Our target is bacterial pantothenate kinase.

Its sequence, possibly just one domain, is: MQVYNSETLANKNVLLSKDRRPPDKLEVLEDRIVVYSRDEILEIPINSMRAKALLDRLSYGGELTQEIYI

The starting nanobody, numbered sequentially along its chain, is: QVQLQESGGGLVQAGGSLRLSCAASGQTFSIKYVGWFRQAPGKEREFVALINWDDGITYYADSVQGRFTISRDNAETTVYLQMNSLKPEDTAVYYCAAYGRGYRILIYKPDYWGQGTQVTVSS

Computed backbone of the complex, before any changes:
């Protein structure tokens, strides 16, 4: 299980589609990704295309200029 | 149906501590998240803290981060809010709230509410 705070998500250009801001927290569980923001919590199945894209971004250590949206 | 009952409210001096409890009963297997809200006189009800029922991971409003701790009892369906370093601005009615299943949980639209417990912090 890994937990990512807002600063880390911002540095990785992981943003919410609704307001173009990083989530407050993101949590990677065995079966899903949980995304926390001020007015909602999103649960993304771990085997979905969106989860795969997020996992690839979160594990990437190189240059992170392109934004990824949740 | 899920029933939520808060307890532990009261009067406390600034700088003091208080622990609130929320006992859940009924179809508690359907609960995904439990949280706490508060409402001061003349203000909108505001989010305080949330705990994931399955894994215990917590989420806090900025105003209480570091002072309040939400937790749950593994053996019972009870959630706690430990409030430390209390300030007069923490004075409010505190509400327990619970959320059911879904991929998108709207924080300000829980499925169940408790009746509230008064917390008063004197200066």
């Amino acid at each position: 299980m890994q937990v990512y705070n807002s600063e880390t998500l911002a540095n990785k250009n992981v943003l919410l589609s609704k307001d173009r801001r990083p989530p407050d927290k993101l949590e990677v569980l065995e079966d899903r990704i949980v995304v926390y923001s001020r007015d909602e919590i999103l649960e993304i199945p771990i085997n979905s295309m969106r989860a795969k894209a997020l996992l690839d971004r979160l594990s990437y250590g190189g240059e992170l200029t392109q934004e990824i949206y949740i | 149906q899920v029933q939520l009952q808060e307890s532990g409210g009261g009067l406390v001096q600034a700088g003091g501590s208080l622990r609130l409890s929320c006992a859940a009963s009924g179809q508690t297997f359907s609960i995904k998240y439990v949280g706490w809200f508060r409402q001061a006189p003349g203000k909108e009800r505001e989010f305080v803290a949330l705990i994931n029922w399955d894994d215990g991971i917590t989420y806090y409003a900025d105003s209480v981060q570091g002072r309040f701790t939400i937790s749950r009892d593994n053996a019972e369906t009870t959630v706690y809010l430990q409030m430390n370093s209390l300030k007069p601005e923490d004075t409010a009615v505190y509400y327990c709230a619970a959320y059911g299943r879904g991929y998108r949980i709207l924080i300000y639209k829980p499925d169940y509410w408790g009746q509230g417990t008064q917390v008063t912090v004197s200066s």

All structures here are computed, and the effect of each mutation is inferred from a prediction of the interface, not measured.

We begin by giving the binder phenylalanine in place of Tyr33, tyrosine in place of Leu50, leucine in place of Thr58 and asparagine in place of Tyr103. According to the prediction, these make it worse at holding the target. In the template, our best design so far, Tyr33 hydrogen-bonds to the target's Glu43, and Tyr103 rests against its Glu43 and Pro45. Phenylalanine cannot make that bond, but without a reliable pose we cannot assign blame.

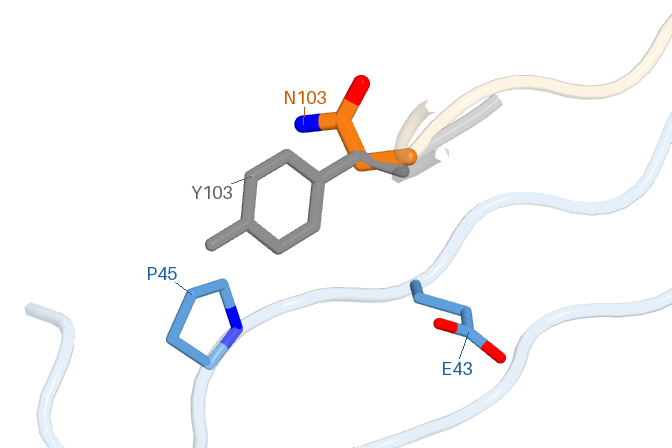
Asparagine in place of Tyr103 near the target's Glu43 and Pro45, with the old side chain gray, the new one orange and target residues blue. Throughout, dashed lines are the polar contacts of just the one model drawn; the text goes by what most predictions agree on, which may be fewer bonds.

With arginine in place of Tyr59, threonine in place of Gly102, phenylalanine in place of Tyr103 and valine in place of Ile105, the predicted hold loosens. Tyr59, in CDR2, lies against the target's Tyr36 and hydrogen-bonds to its Asp24 and the backbone of its Ser37. Flexible arginine may imitate that ring poorly, though the new pose is uncertain.

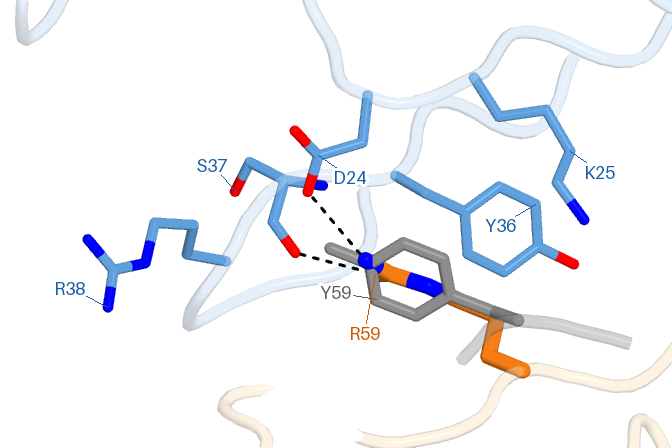
Arginine in place of Tyr59, with the target's Asp24, Tyr36 and Ser37.

Introducing isoleucine in place of Leu50, alanine in place of Asp55, asparagine in place of Tyr59 and lysine in place of Arg104 is expected to lower binding. Ile50 only grazes the target's Ile41, Asn59 loses the tyrosine's hydrogen bonds, and Lys104 touches the target's Glu40 without arginine's salt bridge. Ala55 gains packing against the target's Leu29, apparently too little to compensate.

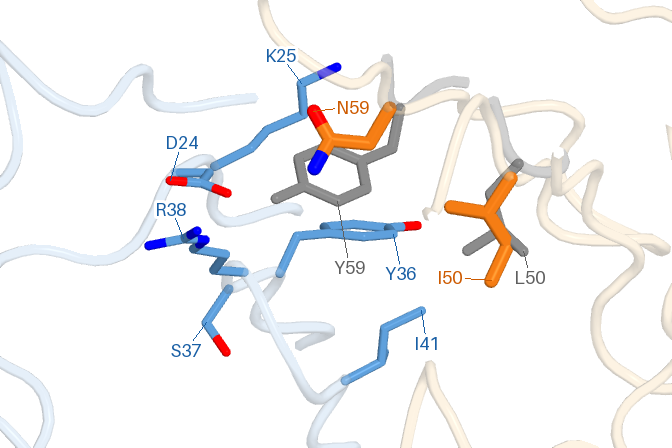
Asparagine in place of Tyr59 and isoleucine in place of Leu50, with the target's Asp24, Tyr36 and Ile41.

Predicted binding with valine in place of Tyr33 and arginine in place of Asp55 worsens. Valine lacks the hydroxyl that reaches the target's Glu43, and arginine brings positive charge near the target's Arg32. Either could hurt, and no dependable pose emerges to tell us which.

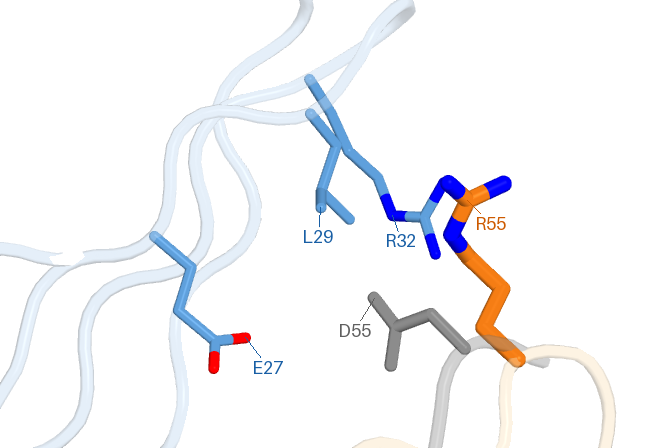
Arginine in place of Asp55, with the target's Glu27, Leu29 and Arg32.

Owing to alanine in place of Tyr33 and serine in place of Tyr59, the modelled complex weakens sharply. Both tyrosines combine packing with hydrogen bonding, and such short replacements probably cannot span the gap to the target. The binder finds no settled position.

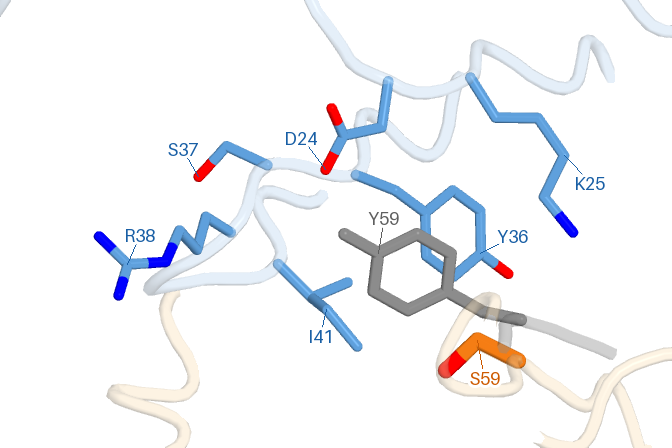
Serine in place of Tyr59, with the target's Asp24, Tyr36 and Ser37.

The computed outcome for histidine in place of Thr58, arginine in place of Ile105, valine in place of Leu106 and threonine in place of Ile107 is a heavy loss against the template. There, the CDR3 isoleucines pair backbone to backbone with the target's Ile41 and Asp39, like an added strand, and Ile107 covers the target from Asp39 to Ile41. Polar replacements may undermine that arrangement, though we have no trustworthy pose.

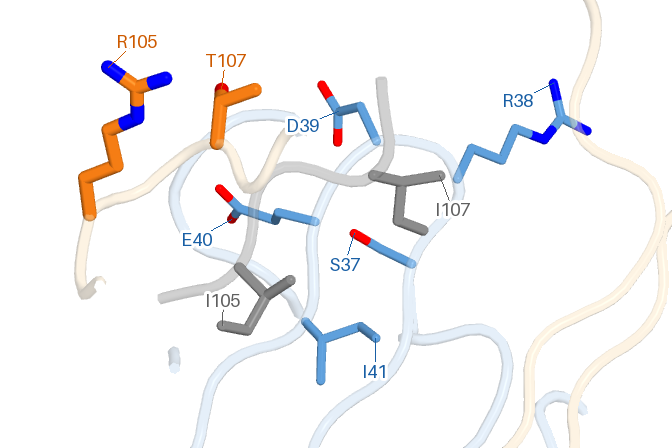
Threonine in place of Ile107 and arginine in place of Ile105, laid onto the template's pose by the target's Asp39 to Ile41.

The prediction says that phenylalanine in place of Tyr59 and valine in place of Arg104 make the binder worse at holding on. The ring stays, but we lose the hydroxyl facing the target's Asp24 and the charge facing its Glu40. The pose is doubtful, but this suggests that greasy contact alone does not suffice here.

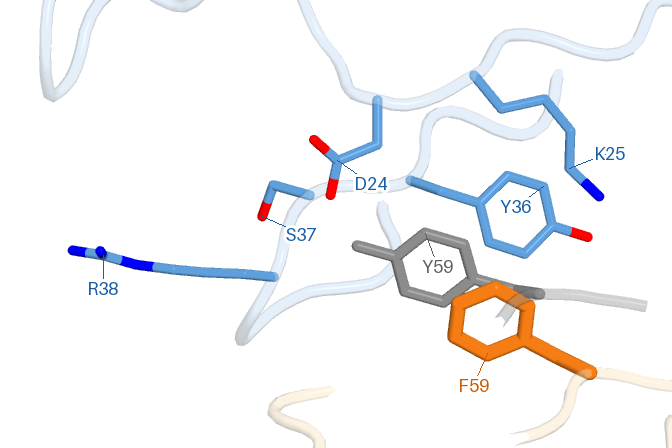
Phenylalanine in place of Tyr59, with the target's Asp24, Tyr36 and Ser37.

With aspartate in place of Tyr33, valine in place of Tyr59, arginine in place of Tyr103 and tyrosine in place of Ile107, the modelled hold loosens greatly. No clear pose results. Aspartate puts negative charge by the target's Glu43, valine cannot replace Tyr59's hydrogen bonds, and a large ring may crowd the target's Ile41.

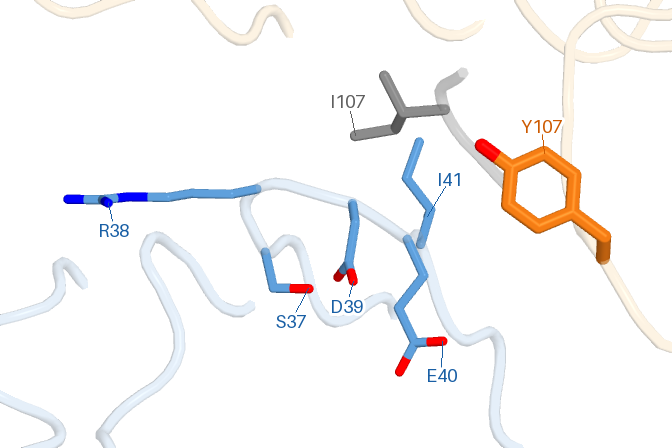
Tyrosine in place of Ile107, laid onto the template's pose by the target's Asp39 to Ile41.

Introducing tyrosine in place of Arg104 and phenylalanine in place of Leu106 is predicted to lower binding steeply. Leu106 only brushes the target, whereas Arg104 bridges to its Glu40 and lies along its Leu42. The lost charge is the natural suspect, with no firm pose to check it against.

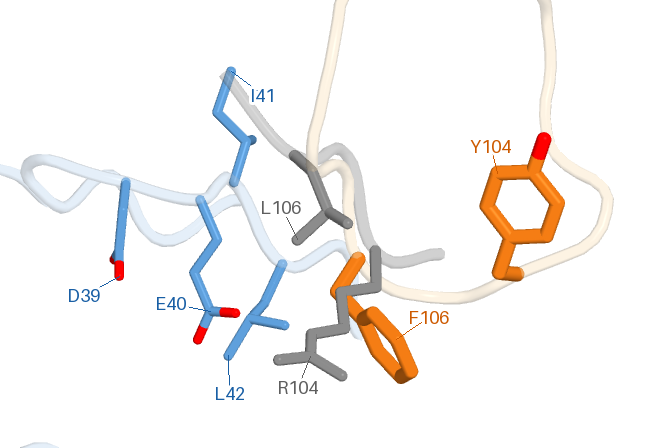
Tyrosine in place of Arg104 and phenylalanine in place of Leu106, laid onto the template's pose by the target's Glu40 and Leu42.

Expected binding worsens with arginine in place of Leu50, serine in place of Asn52, leucine in place of Asp55 and valine in place of Ile57. Leu50 sits against the target's Ile41, an awkward neighbour for a charge, and valine has less reach toward the target's Met1 and Glu27. These remain guesses, since the placement is unreliable.

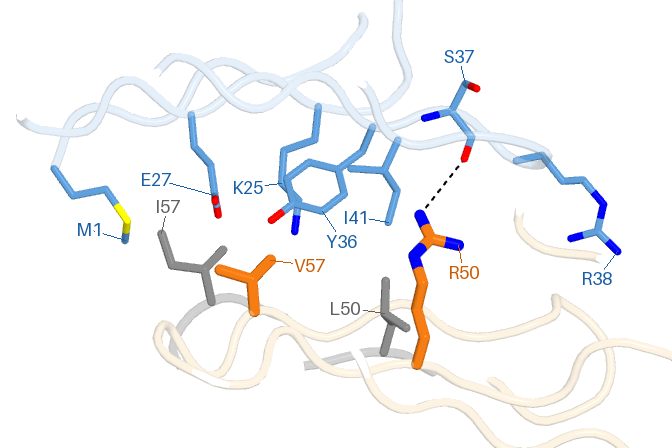
Valine in place of Ile57 and arginine in place of Leu50, with the target's Met1, Glu27 and Ile41.

Through aspartate in place of Tyr33 and alanine in place of Leu50, the computed complex becomes much weaker. Both original residues pack against the target's Ile41, so we probably uncover that hydrophobic side chain while repelling the target's Glu43. The pose is again unresolved.

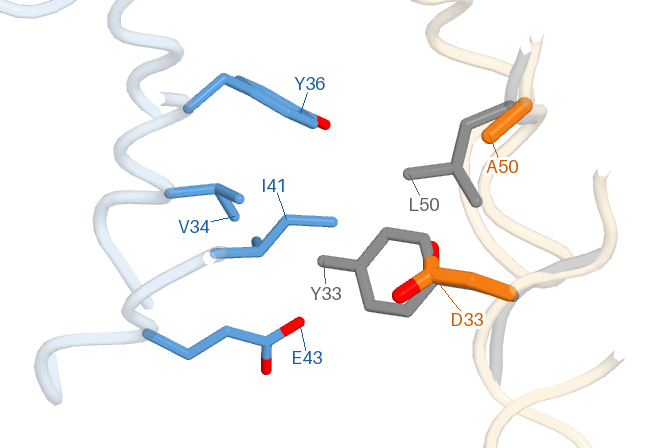
Aspartate in place of Tyr33 and alanine in place of Leu50, laid onto the template's pose by the target's Ile41 and Glu43.

For arginine in place of Ile57 and arginine in place of Gly102, the predicted outcome is a gain over the template. Ile57 merely rests on the target's Met1 and Glu27. Arg57 keeps Met1, adds the target's Leu29 and forms a salt bridge with Glu27, suiting a patch that is partly greasy and partly acidic. Arg102 makes no lasting contact, so Arg57 is the likelier contributor, though it is not tested alone. Both mutations enter the template.

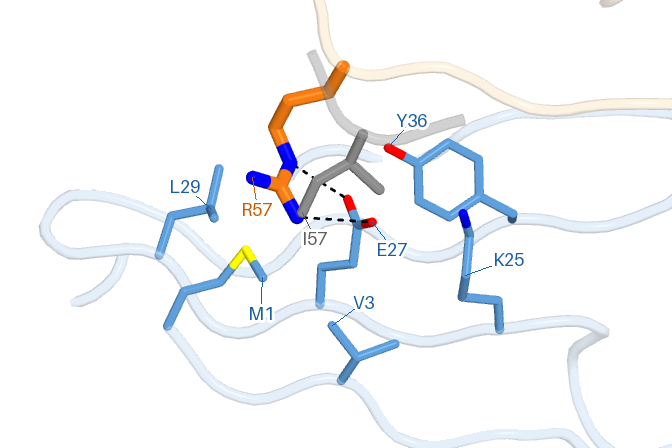
Arginine in place of Ile57, with the target's Met1, Glu27 and Leu29.

By the prediction, asparagine in place of Arg57 and glycine in place of Tyr103 leave the binder worse at holding the target. Asn57 hydrogen-bonds to the target's Glu27 but gives up the salt bridge and the packing on its Met1 and Leu29. Gly103 keeps the backbone bond to the target's Glu43 while losing the ring's contacts. Either loss could contribute.

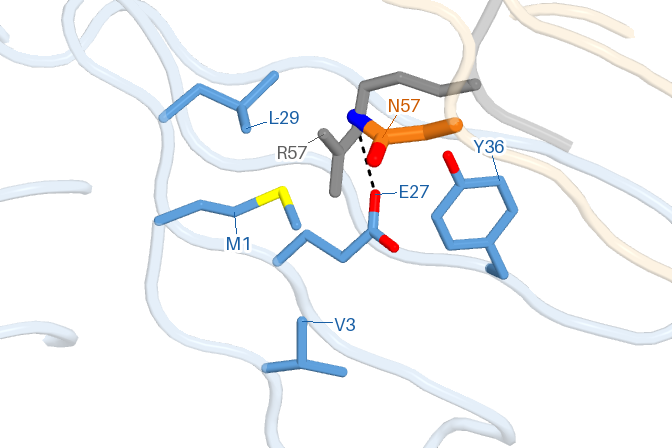
Asparagine in place of Arg57, with the target's Met1, Glu27 and Leu29.

With lysine in place of Arg57, phenylalanine in place of Tyr59, asparagine in place of Tyr103 and phenylalanine in place of Tyr108, the computed hold loosens markedly. Lys57 touches the target's Leu29 but misses its Glu27, so positive charge does not guarantee a salt bridge. Phe59 retains only the target's Tyr36, with no hydrogen bonds. Asn103 keeps just the backbone pairing, and Phe108 stays peripheral.

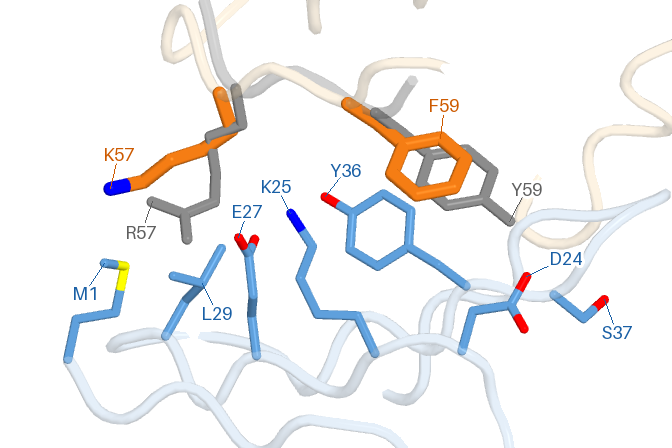
Lysine in place of Arg57 and phenylalanine in place of Tyr59, with the target's Asp24, Glu27, Leu29 and Tyr36.

Introducing asparagine in place of Tyr103 and glycine in place of Ile105 is expected to cut binding severely. Both positions pair with the target's strand through their backbones, at Glu43 and Ile41. Branched isoleucine favors an extended strand, so glycine mid-pairing may leave CDR3 too floppy, though no credible pose shows this.

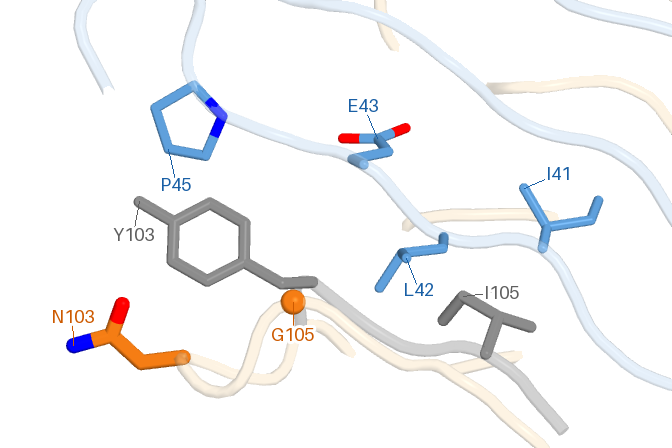
Asparagine in place of Tyr103 and glycine in place of Ile105, laid onto the template's pose by the target's Ile41, Glu43 and Pro45.

Modelled binding with glutamine in place of Asp55, leucine in place of Gly100, glycine in place of Tyr103 and tyrosine in place of Leu106 improves. Gly103 keeps its backbone pairing and adds a hydrogen bond to the target's Glu43, while Tyr106 packs against the target's Glu40, which leucine only skimmed. Gln55 trades the template's salt bridge with the target's Arg32 for a hydrogen bond, and Leu100 has no stable contact.

Elsewhere, the binder's Tyr33 and Tyr59 gain packing, its Lys32 loses a salt bridge to the target's Glu43, and its Arg102 nears the like-charged target Arg32. Gly103 also appeared in a losing design, so we credit the combination, and all four mutations join the template.

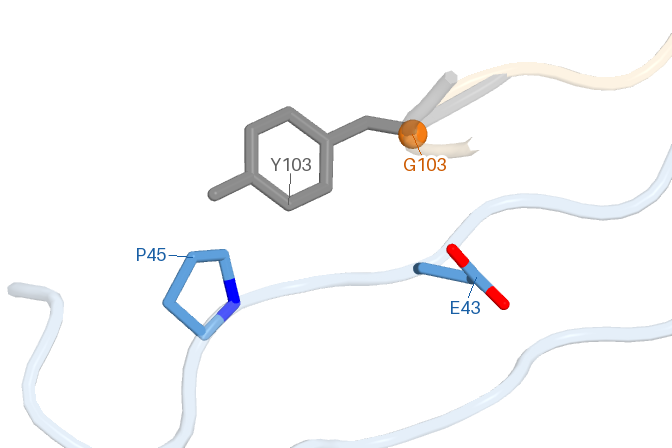
Glycine in place of Tyr103, with the target's Glu43 and Pro45.

Owing to phenylalanine in place of Tyr59 and phenylalanine in place of Ile105, the predicted complex weakens drastically, with no convincing pose. Tyr59's hydroxyl is gone, and Ile105, which in this template packs against the target's Ile41 and Glu43, gives way to a ring that may not fit.

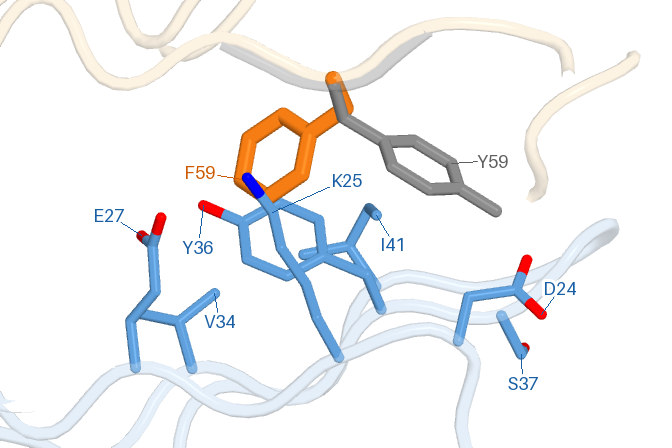
Phenylalanine in place of Tyr59, laid onto the template's pose by the target's Asp24, Tyr36 and Ser37.

Our best design therefore carries Gln55, Arg57, Leu100, Arg102, Gly103 and Tyr106. It is predicted to bind far better than the start, with a confidently modelled interface.

Its sequence is: QVQLQESGGGLVQAGGSLRLSCAASGQTFSIKYVGWFRQAPGKEREFVALINWDQGRTYYADSVQGRFTISRDNAETTVYLQMNSLKPEDTAVYYCAAYLRRGRIYIYKPDYWGQGTQVTVSS

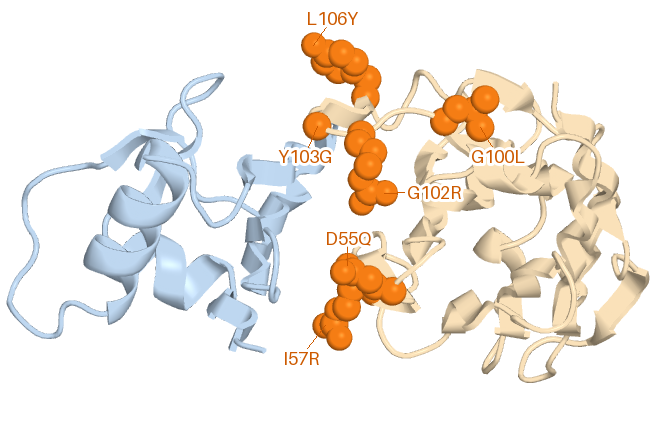
The final complex, with the target pale blue, the binder pale orange and side chains that differ from the start as orange spheres.

So what does this target want? The predictions favor a CDR3 whose backbone, at positions 103, 105 and 107, pairs with the target's Glu43, Ile41 and Asp39. Position 103 can do without a side chain in the right company, while isoleucine suits the other two. Around the target's Ile41, they favor hydrophobic cover from those isoleucines and the binder's Leu50, with Tyr106 against the target's Glu40.

They also favor a partner for the target's acidic residues: the binder's Arg57 for Glu27, Arg104 for Glu40, Tyr59 for Asp24, and Tyr33 and Arg102 for Glu43, with which Arg102 forms a salt bridge in the final model.

They disfavor replacing Tyr33 or Tyr59, even with phenylalanine, exchanging Arg57 or Arg104, even for lysine, and making the isoleucines at 105 and 107 tiny, polar or aromatic. Since every mutation came with others, each of these preferences remains an inference.